Side-chain swaps in a nanobody against a Burkholderiales hemin receptor

The target is the hemin receptor, possibly a single domain of it: MDQQTITLVQDSWAKVIPIAPAAGALFYANLFEADPSLKALFKGDMTQQASKLMQMINAAVAKLDDLDSLVPVLQQLGQRHSTYGVQPAHYDTVGAALLKTIEQGLGPAFTPATKEAWASVYGLIASVMMAETNAKA

The starting binder is a nanobody (VHH): QVQLAETGGGLVQPGGARTLSCAASESVSMLSALGWYRQAPGKPRELVAEITVVGRITYGDSLKGRFTISRDNAANTVNLQMNNLAPEDTALYYCNARKRYVGGIKDYWGQGTQVTVSS

The two are predicted to dock like this:
Amino acid sequence: MDQQTITLVQDSWAKVIPIAPAAGALFYANLFEADPSLKALFKGDMTQQASKLMQMINAAVAKLDDLDSLVPVLQQLGQRHSTYGVQPAHYDTVGAALLKTIEQGLGPAFTPATKEAWASVYGLIASVMMAETNAKA
Amino acid sequence: QVQLAETGGGLVQPGGARTLSCAASESVSMLSALGWYRQAPGKPRELVAEITVVGRITYGDSLKGRFTISRDNAANTVNLQMNNLAPEDTALYYCNARKRYVGGIKDYWGQGTQVTVSS
Repeated sequence: MDQQTITLVQDSWAKVIPIAPAAGALFYANLFEADPSLKALFKGDMTQQASKLMQMINAAVAKLDDLDSLVPVLQQLGQRHSTYGVQPAHYDTVGAALLKTIEQGLGPAFTPATKEAWASVYGLIASVMMAETNAKA
Repeated sequence: QVQLAETGGGLVQPGGARTLSCAASESVSMLSALGWYRQAPGKPRELVAEITVVGRITYGDSLKGRFTISRDNAANTVNLQMNNLAPEDTALYYCNARKRYVGGIKDYWGQGTQVTVSS
């Protein structure tokens, strides 16, 4: 992953952190506006589920410059999501909701370059998480 | 937009060996999967080998362990070592890359490199 992509994601995420509770609420609203059927995958407190997702994104963003340490964590998360019935299309919908949430939180600071950087990083994360779900014997 | 360029094709005698290389315009570590497919005249394109972002490798059923795929992150290439080539391996060999975007996954293809095995 190139340094410019890492910098764009880390710098923009640092601006979202101070509004993390609002960002979590926006993410939940954006996700279920896009696909209301996804509510079935979030069993339990929806505020807690969105908060957990925001915490995992924060941890992954912090380690973008150390991908070797990130891959095993993402593989384990992918295995857990597969047992909950998460499908590849669900990762796409989540990614779109995430990008919309960051756009809403950053406003004009969400430049086209920042958007592309987030899309690429999310795509890589999702690919690593899904790669182990296809490993069943 | 991922651009792929294959090299290493050509004429080879039966029993010979050849290495195909594919250079990618984006970092290969950012791609969900990289692979090689082949298409012989009058036949559908078939998988030869694929390596995922986590290093999982899948080979096509007909290769009988003669081919080895590898990814070189430093050189930004995906390579196919082909050994003990037979006339049945004559085909146009395509490099393939899969990249996941937020809206889904997209396939990218090279123009192909011809491998011809003649007696």

The site is mostly helical. It includes target residues from Asp92 to Leu99 and Glu116 to Ala135, the N-terminus, and a loop and helix spanning Leu64 to Gln75. Numbering is sequential along each chain and follows no antibody scheme. All structures and binding effects here are computed, and would need confirming by experiment.

Step 1 applies Ser32Thr + Gly104Tyr, in CDR1 and CDR3, to a starting design that the model cannot reliably place on the target. The predicted effect is positive, and this becomes the working design. Thr32 hydrogen-bonds to target Ser127 and rests against it, while Tyr104 finds no lasting partner. The Ser127 contact may help seat CDR1, though neither swap is tested alone.

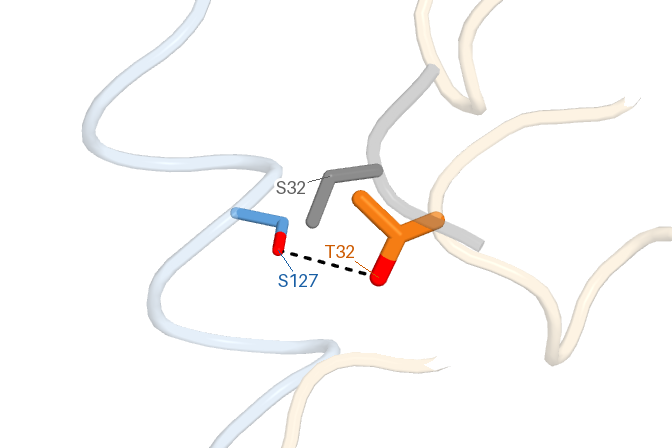
Ser32Thr beside target Ser127, with the old side chain gray, the new one orange and target residues blue. In every panel, a dashed line is a polar contact in that particular model; the text follows the consensus of the predictions, so the two can differ.

Step 2 is Ser29Gly + Met30Tyr in CDR1, where Ser29 grazes target Leu124 and Met30 lies against it. Predicted affinity is higher, so both swaps stay. Gly29 brushes target Leu67. Tyr30 nestles among target Met1, Leu67 and Leu124 and hydrogen-bonds to the Leu64 backbone. A ring tipped with a hydroxyl plausibly suits this greasy patch with its polar edge.

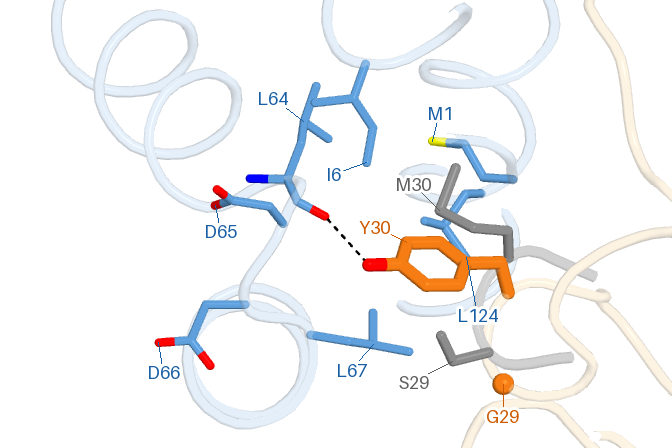
Ser29Gly + Met30Tyr near target Met1, Leu64, Leu67 and Leu124.

Step 3 tries Ser27Arg + Tyr101Pro. Ser27 in CDR1 just reaches target Met1, and Tyr101 in CDR3 covers target Ala119 and Ser120. By the model, the variant is far less likely to bind and is dropped. No reliable pose emerges; proline may distort CDR3.

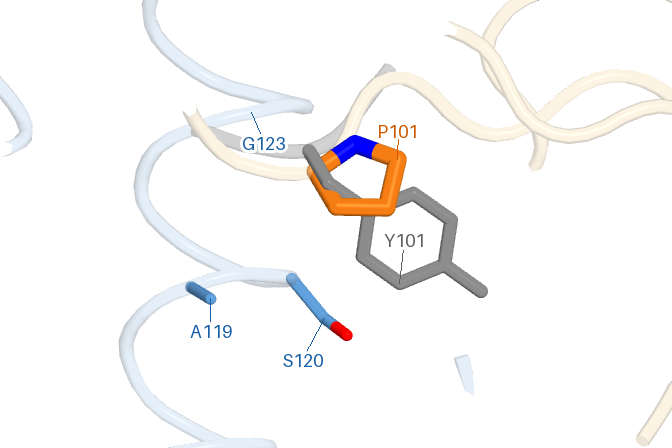
Tyr101Pro with target Ala119, Ser120 and Gly123.

Step 4 makes Val102Thr + Gly103Glu in CDR3. Val102 sits among target Gly95, Ala96, Leu99, Ala119 and Tyr122, and the Gly103 backbone hydrogen-bonds to target Asp92. The predicted effect is strongly negative, and the binder's placement becomes uncertain. Likely costs are a hydroxyl in a nonpolar pocket and one acid beside another.

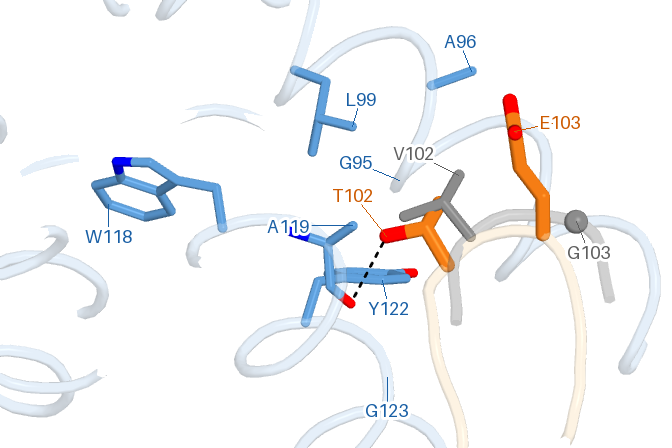
Val102Thr + Gly103Glu with target Gly95, Ala96, Leu99, Ala119 and Tyr122.

Step 5 pairs Tyr30Phe + Arg100Leu. Tyr30 bonds to the target's Leu64 backbone, while Arg100 in CDR3 forms a salt bridge with target Asp92 and lies along Gly123, Ser127 and Met130. Predicted affinity is much lower, with no dependable structure. Both swaps remove polar groups, and either loss could be responsible.

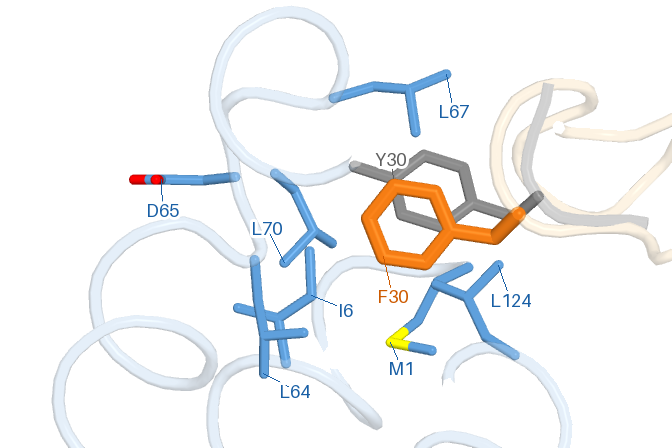
Tyr30Phe among target Met1, Ile6, Leu64, Leu67 and Leu124.

Step 6 restores two starting residues with Gly29Ser + Thr32Ser. Gly29 skims target Leu67, and Thr32 both bonds to and leans on target Ser127. The model makes this version less likely to bind, and the working design stands. Ser29 grazes target Leu67 and Leu124. Ser32 keeps the hydrogen bond, but neither it nor binder Arg100 now packs against Ser127, which suggests a looser fit.

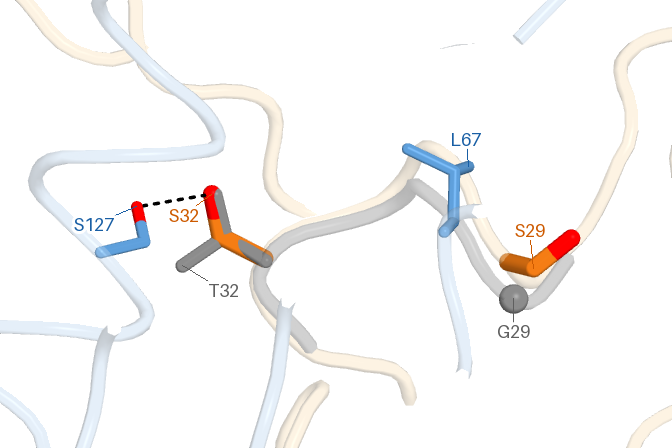
Gly29Ser + Thr32Ser with target Leu67 and Ser127.

Step 7 is Glu26Ala + Tyr101Arg. Glu26 in CDR1 lightly touches target Met1, and Tyr101 rests on target Ala119 and Ser120. The predicted effect is large and negative. With no settled pose the cause is unclear, though a charge may sit poorly over those small residues.

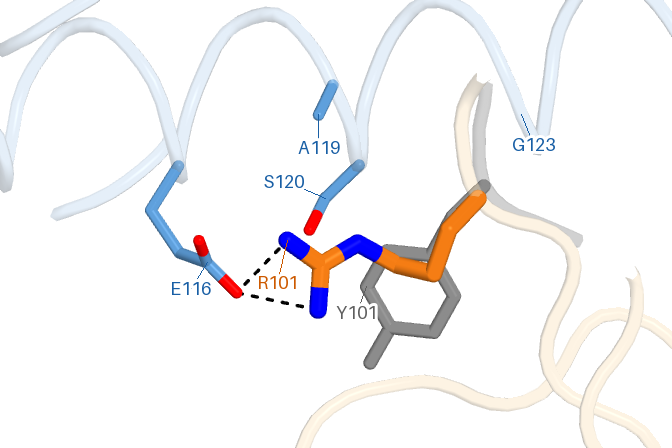
Tyr101Arg near target Glu116, Ala119 and Ser120.

Step 8 introduces Val54Leu + Gly103Ala. Val54 in CDR2 contacts target Val128 and Ala131, and Gly103 bonds to target Asp92. Binding is far less likely by the model, which cannot position the nanobody with confidence. Each swap adds just one carbon, so space may be tight, or CDR3 may need glycine's backbone freedom.

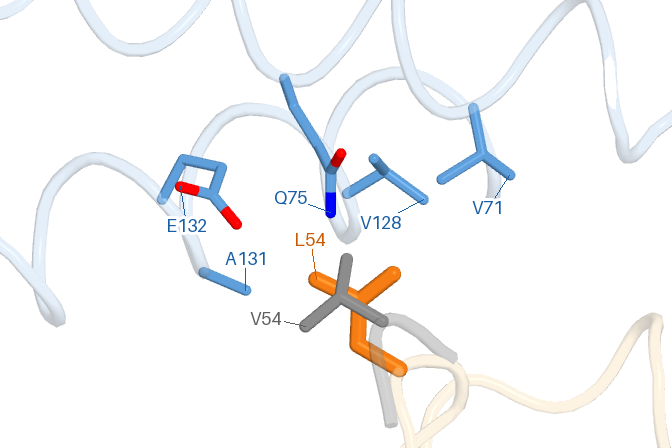
Val54Leu with target Gln75, Val128 and Ala131.

Step 9 combines Ser27Gly + Tyr30Arg + Arg100His. Ser27 borders target Met1, Tyr30 fills the target's Leu67 patch, and Arg100 pairs with target Asp92. Predicted affinity is far lower, and no trustworthy pose results. A charge among leucines and a shorter reach at binder position 100 are both plausible penalties.

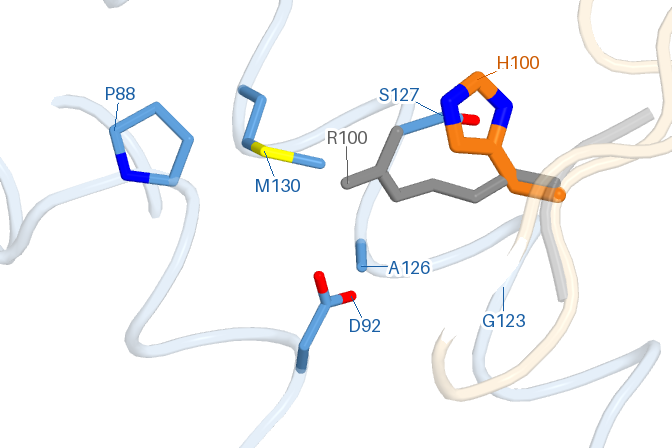
Arg100His with target Asp92, Gly123, Ser127 and Met130.

Step 10 tests Ser27Trp + Thr32Gln + Tyr101Val. On the target, the old residues respectively graze Met1, bond to Ser127, and cover Ala119 and Ser120. The predicted effect is sharply negative. Extra bulk in CDR1 may interfere, but the complex is too uncertain to tell.

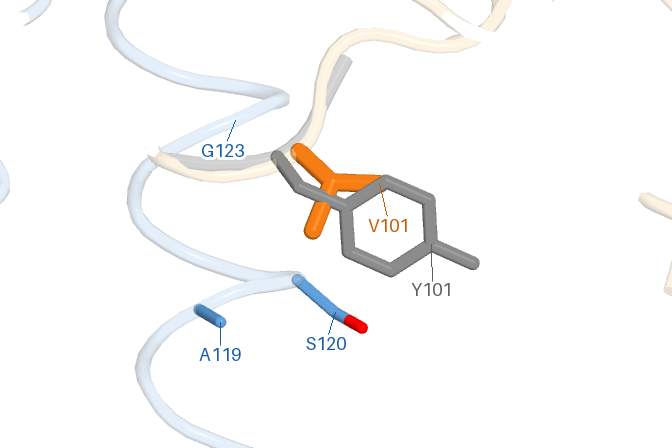
Tyr101Val beside target Ala119, Ser120 and Gly123.

Step 11 is Ser27Met + Arg56Trp. Ser27 has only glancing contact with target Met1, as does Arg56 in CDR2 with target Asn134 and Ala135. Predicted affinity is essentially unchanged, and the swaps are not kept. Met27 makes a backbone-to-backbone hydrogen bond with target Met1 and meets Asp2, while Trp56 leans on target Ala135. These contacts may be too peripheral to matter.

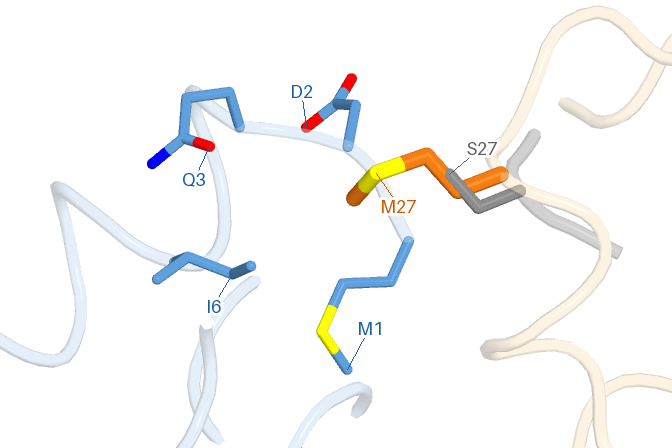
Ser27Met near target Met1, Asp2, Gln3 and Ile6.

Step 12 makes Tyr30Lys + Tyr101His, replacing the rings that lie on the target's Leu67 patch and on its Ala119 and Ser120. The model finds binding much less likely and offers no firm placement. Lysine probably suits the nonpolar patch poorly, although histidine may share the blame.

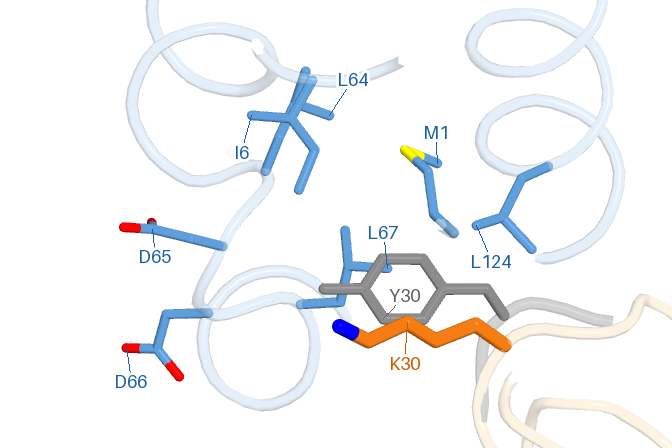
Tyr30Lys with target Met1, Leu64, Leu67 and Leu124.

Step 13 tries Lys99Arg + Tyr101Met in CDR3. Lys99 brushes target Ser120, and Tyr101 covers that residue and Ala119. The predicted effect is positive, and both swaps join the working design. Met101 keeps the same partners, and Arg99 skims target Met1 and Ser120. Elsewhere, binder Lys106 gains a salt bridge to target Glu116, while binder Arg100 lifts off target Ser127. Flexible methionine may let the loop settle differently.

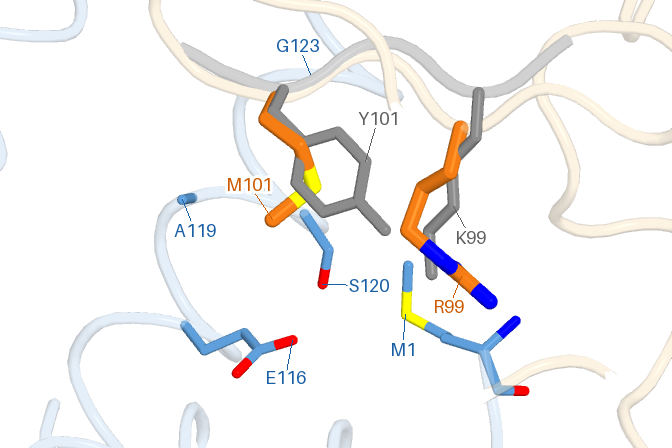
Lys99Arg + Tyr101Met with target Met1, Glu116, Ala119 and Ser120.

Step 14 combines Gly29Phe + Tyr30Phe + Gly103Glu. Gly29 grazes target Leu67, and Gly103 bonds to target Asp92. Tyr30 now contacts target Met1, Ile6 and Leu67 and still bonds to Leu64. Predicted affinity comes out much lower. Phe29 lies on target Leu67 and Leu124, Phe30 shifts to target Ile6, Val121 and Leu124, and Glu103 scarcely meets target Asp92 and Ala96. The new packing apparently cannot replace the lost hydrogen bonds.

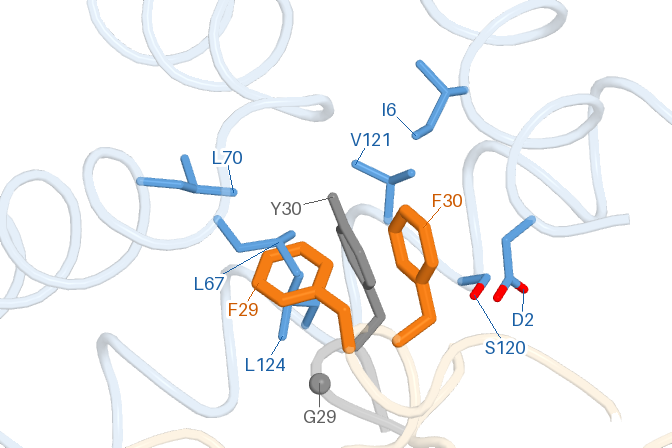
Gly29Phe + Tyr30Phe among target Ile6, Leu67, Val121 and Leu124.

Step 15 is Tyr30His + Arg100Asn. Tyr30 occupies its patch by target Leu64, and Arg100 bridges to target Asp92 across Gly123 and Met130. The predicted effect is heavily negative. His30 touches target Met1 and Leu67, bonding to the Met1 backbone instead of Leu64. Asn100 keeps target Gly123 and bonds to Ser127 but loses Asp92 and Met130. Both side chains seem too short for the former contacts.

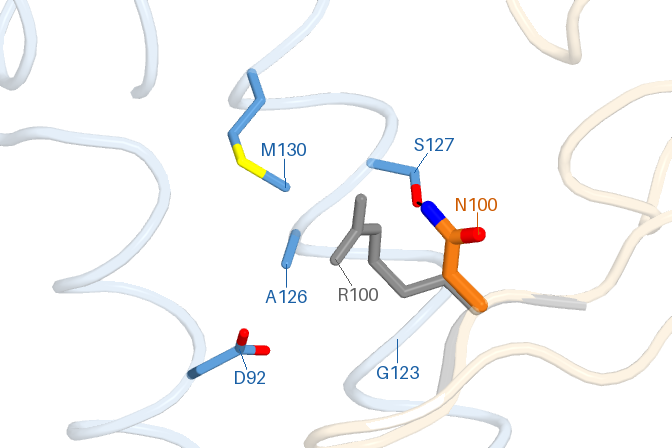
Arg100Asn with target Asp92, Gly123, Ser127 and Met130.

Step 16 applies Thr32Ser + Thr52Ile + Lys106Arg. Thr32 rests on target Ser127, Thr52 in CDR2 has no consistent partner, and Lys106 in CDR3 pairs with target Glu116. This version is more likely to bind, by the model, and is kept. Ser32 hydrogen-bonds to Ser127, Ile52 brushes target Ala131, and Arg106 maintains the Glu116 bridge. Binder Tyr30, Val53 and Val54 gain packing against target Leu124, Ser127 and Gln75 respectively, while Arg100 loses its bridge to target Asp92. Broader packing may outweigh that loss, but no single swap can be credited.

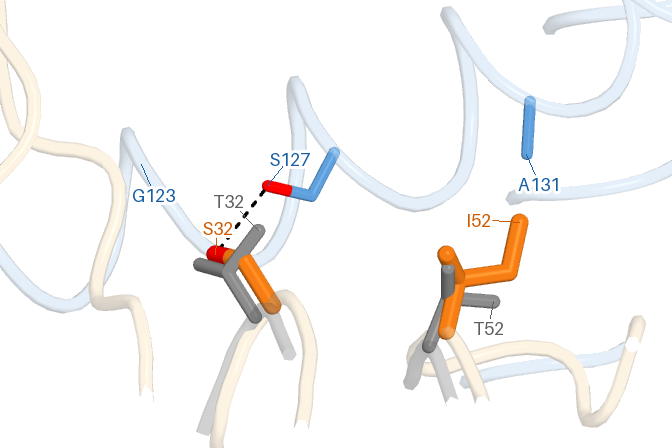
Thr32Ser + Thr52Ile near target Gly123, Ser127 and Ala131.

The step 16 design is the best overall, carrying Ser29Gly + Met30Tyr + Thr52Ile + Lys99Arg + Tyr101Met + Gly104Tyr + Lys106Arg, with position 32 back to serine. Its predicted affinity is far higher than at the start, and confidence in the modelled interface is moderate.

Its sequence is: QVQLAETGGGLVQPGGARTLSCAASESVGYLSALGWYRQAPGKPRELVAEIIVVGRITYGDSLKGRFTISRDNAANTVNLQMNNLAPEDTALYYCNARRRMVGYIRDYWGQGTQVTVSS

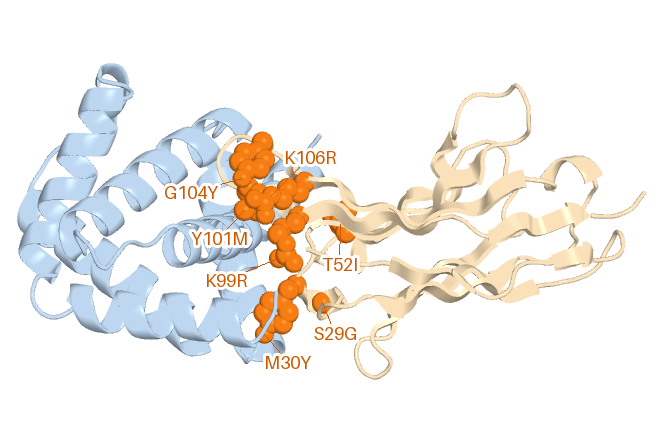
The final complex, with the target pale blue, the binder pale orange and side chains that differ from the start as orange spheres.

The predictions favor a largely nonpolar interface pinned by a few polar contacts, though grouped swaps leave each preference an inference. In CDR1, they favor tyrosine at 30, with its ring on the target's Leu67 patch and its hydroxyl within reach of the Leu64 backbone. Glycine fits at 29, and serine or threonine at 32 meets target Ser127. In CDR2, compact valines at 53 and 54 cover target Val128.

In CDR3, the model prefers arginine at 100, lying along target Gly123 and Met130 even without its salt bridge, and methionine or tyrosine at 101. It also favors valine at 102 in the target's Leu99 pocket, glycine at 103 beside target Asp92, and a positive side chain at 106 facing target Glu116. The predictions argue against charging or shortening binder position 30, shortening 100, placing proline, valine, histidine or arginine at 101, making 102 polar, or giving 103 a side chain. Extra contacts from positions 27 and 56 bring no clear predicted gain.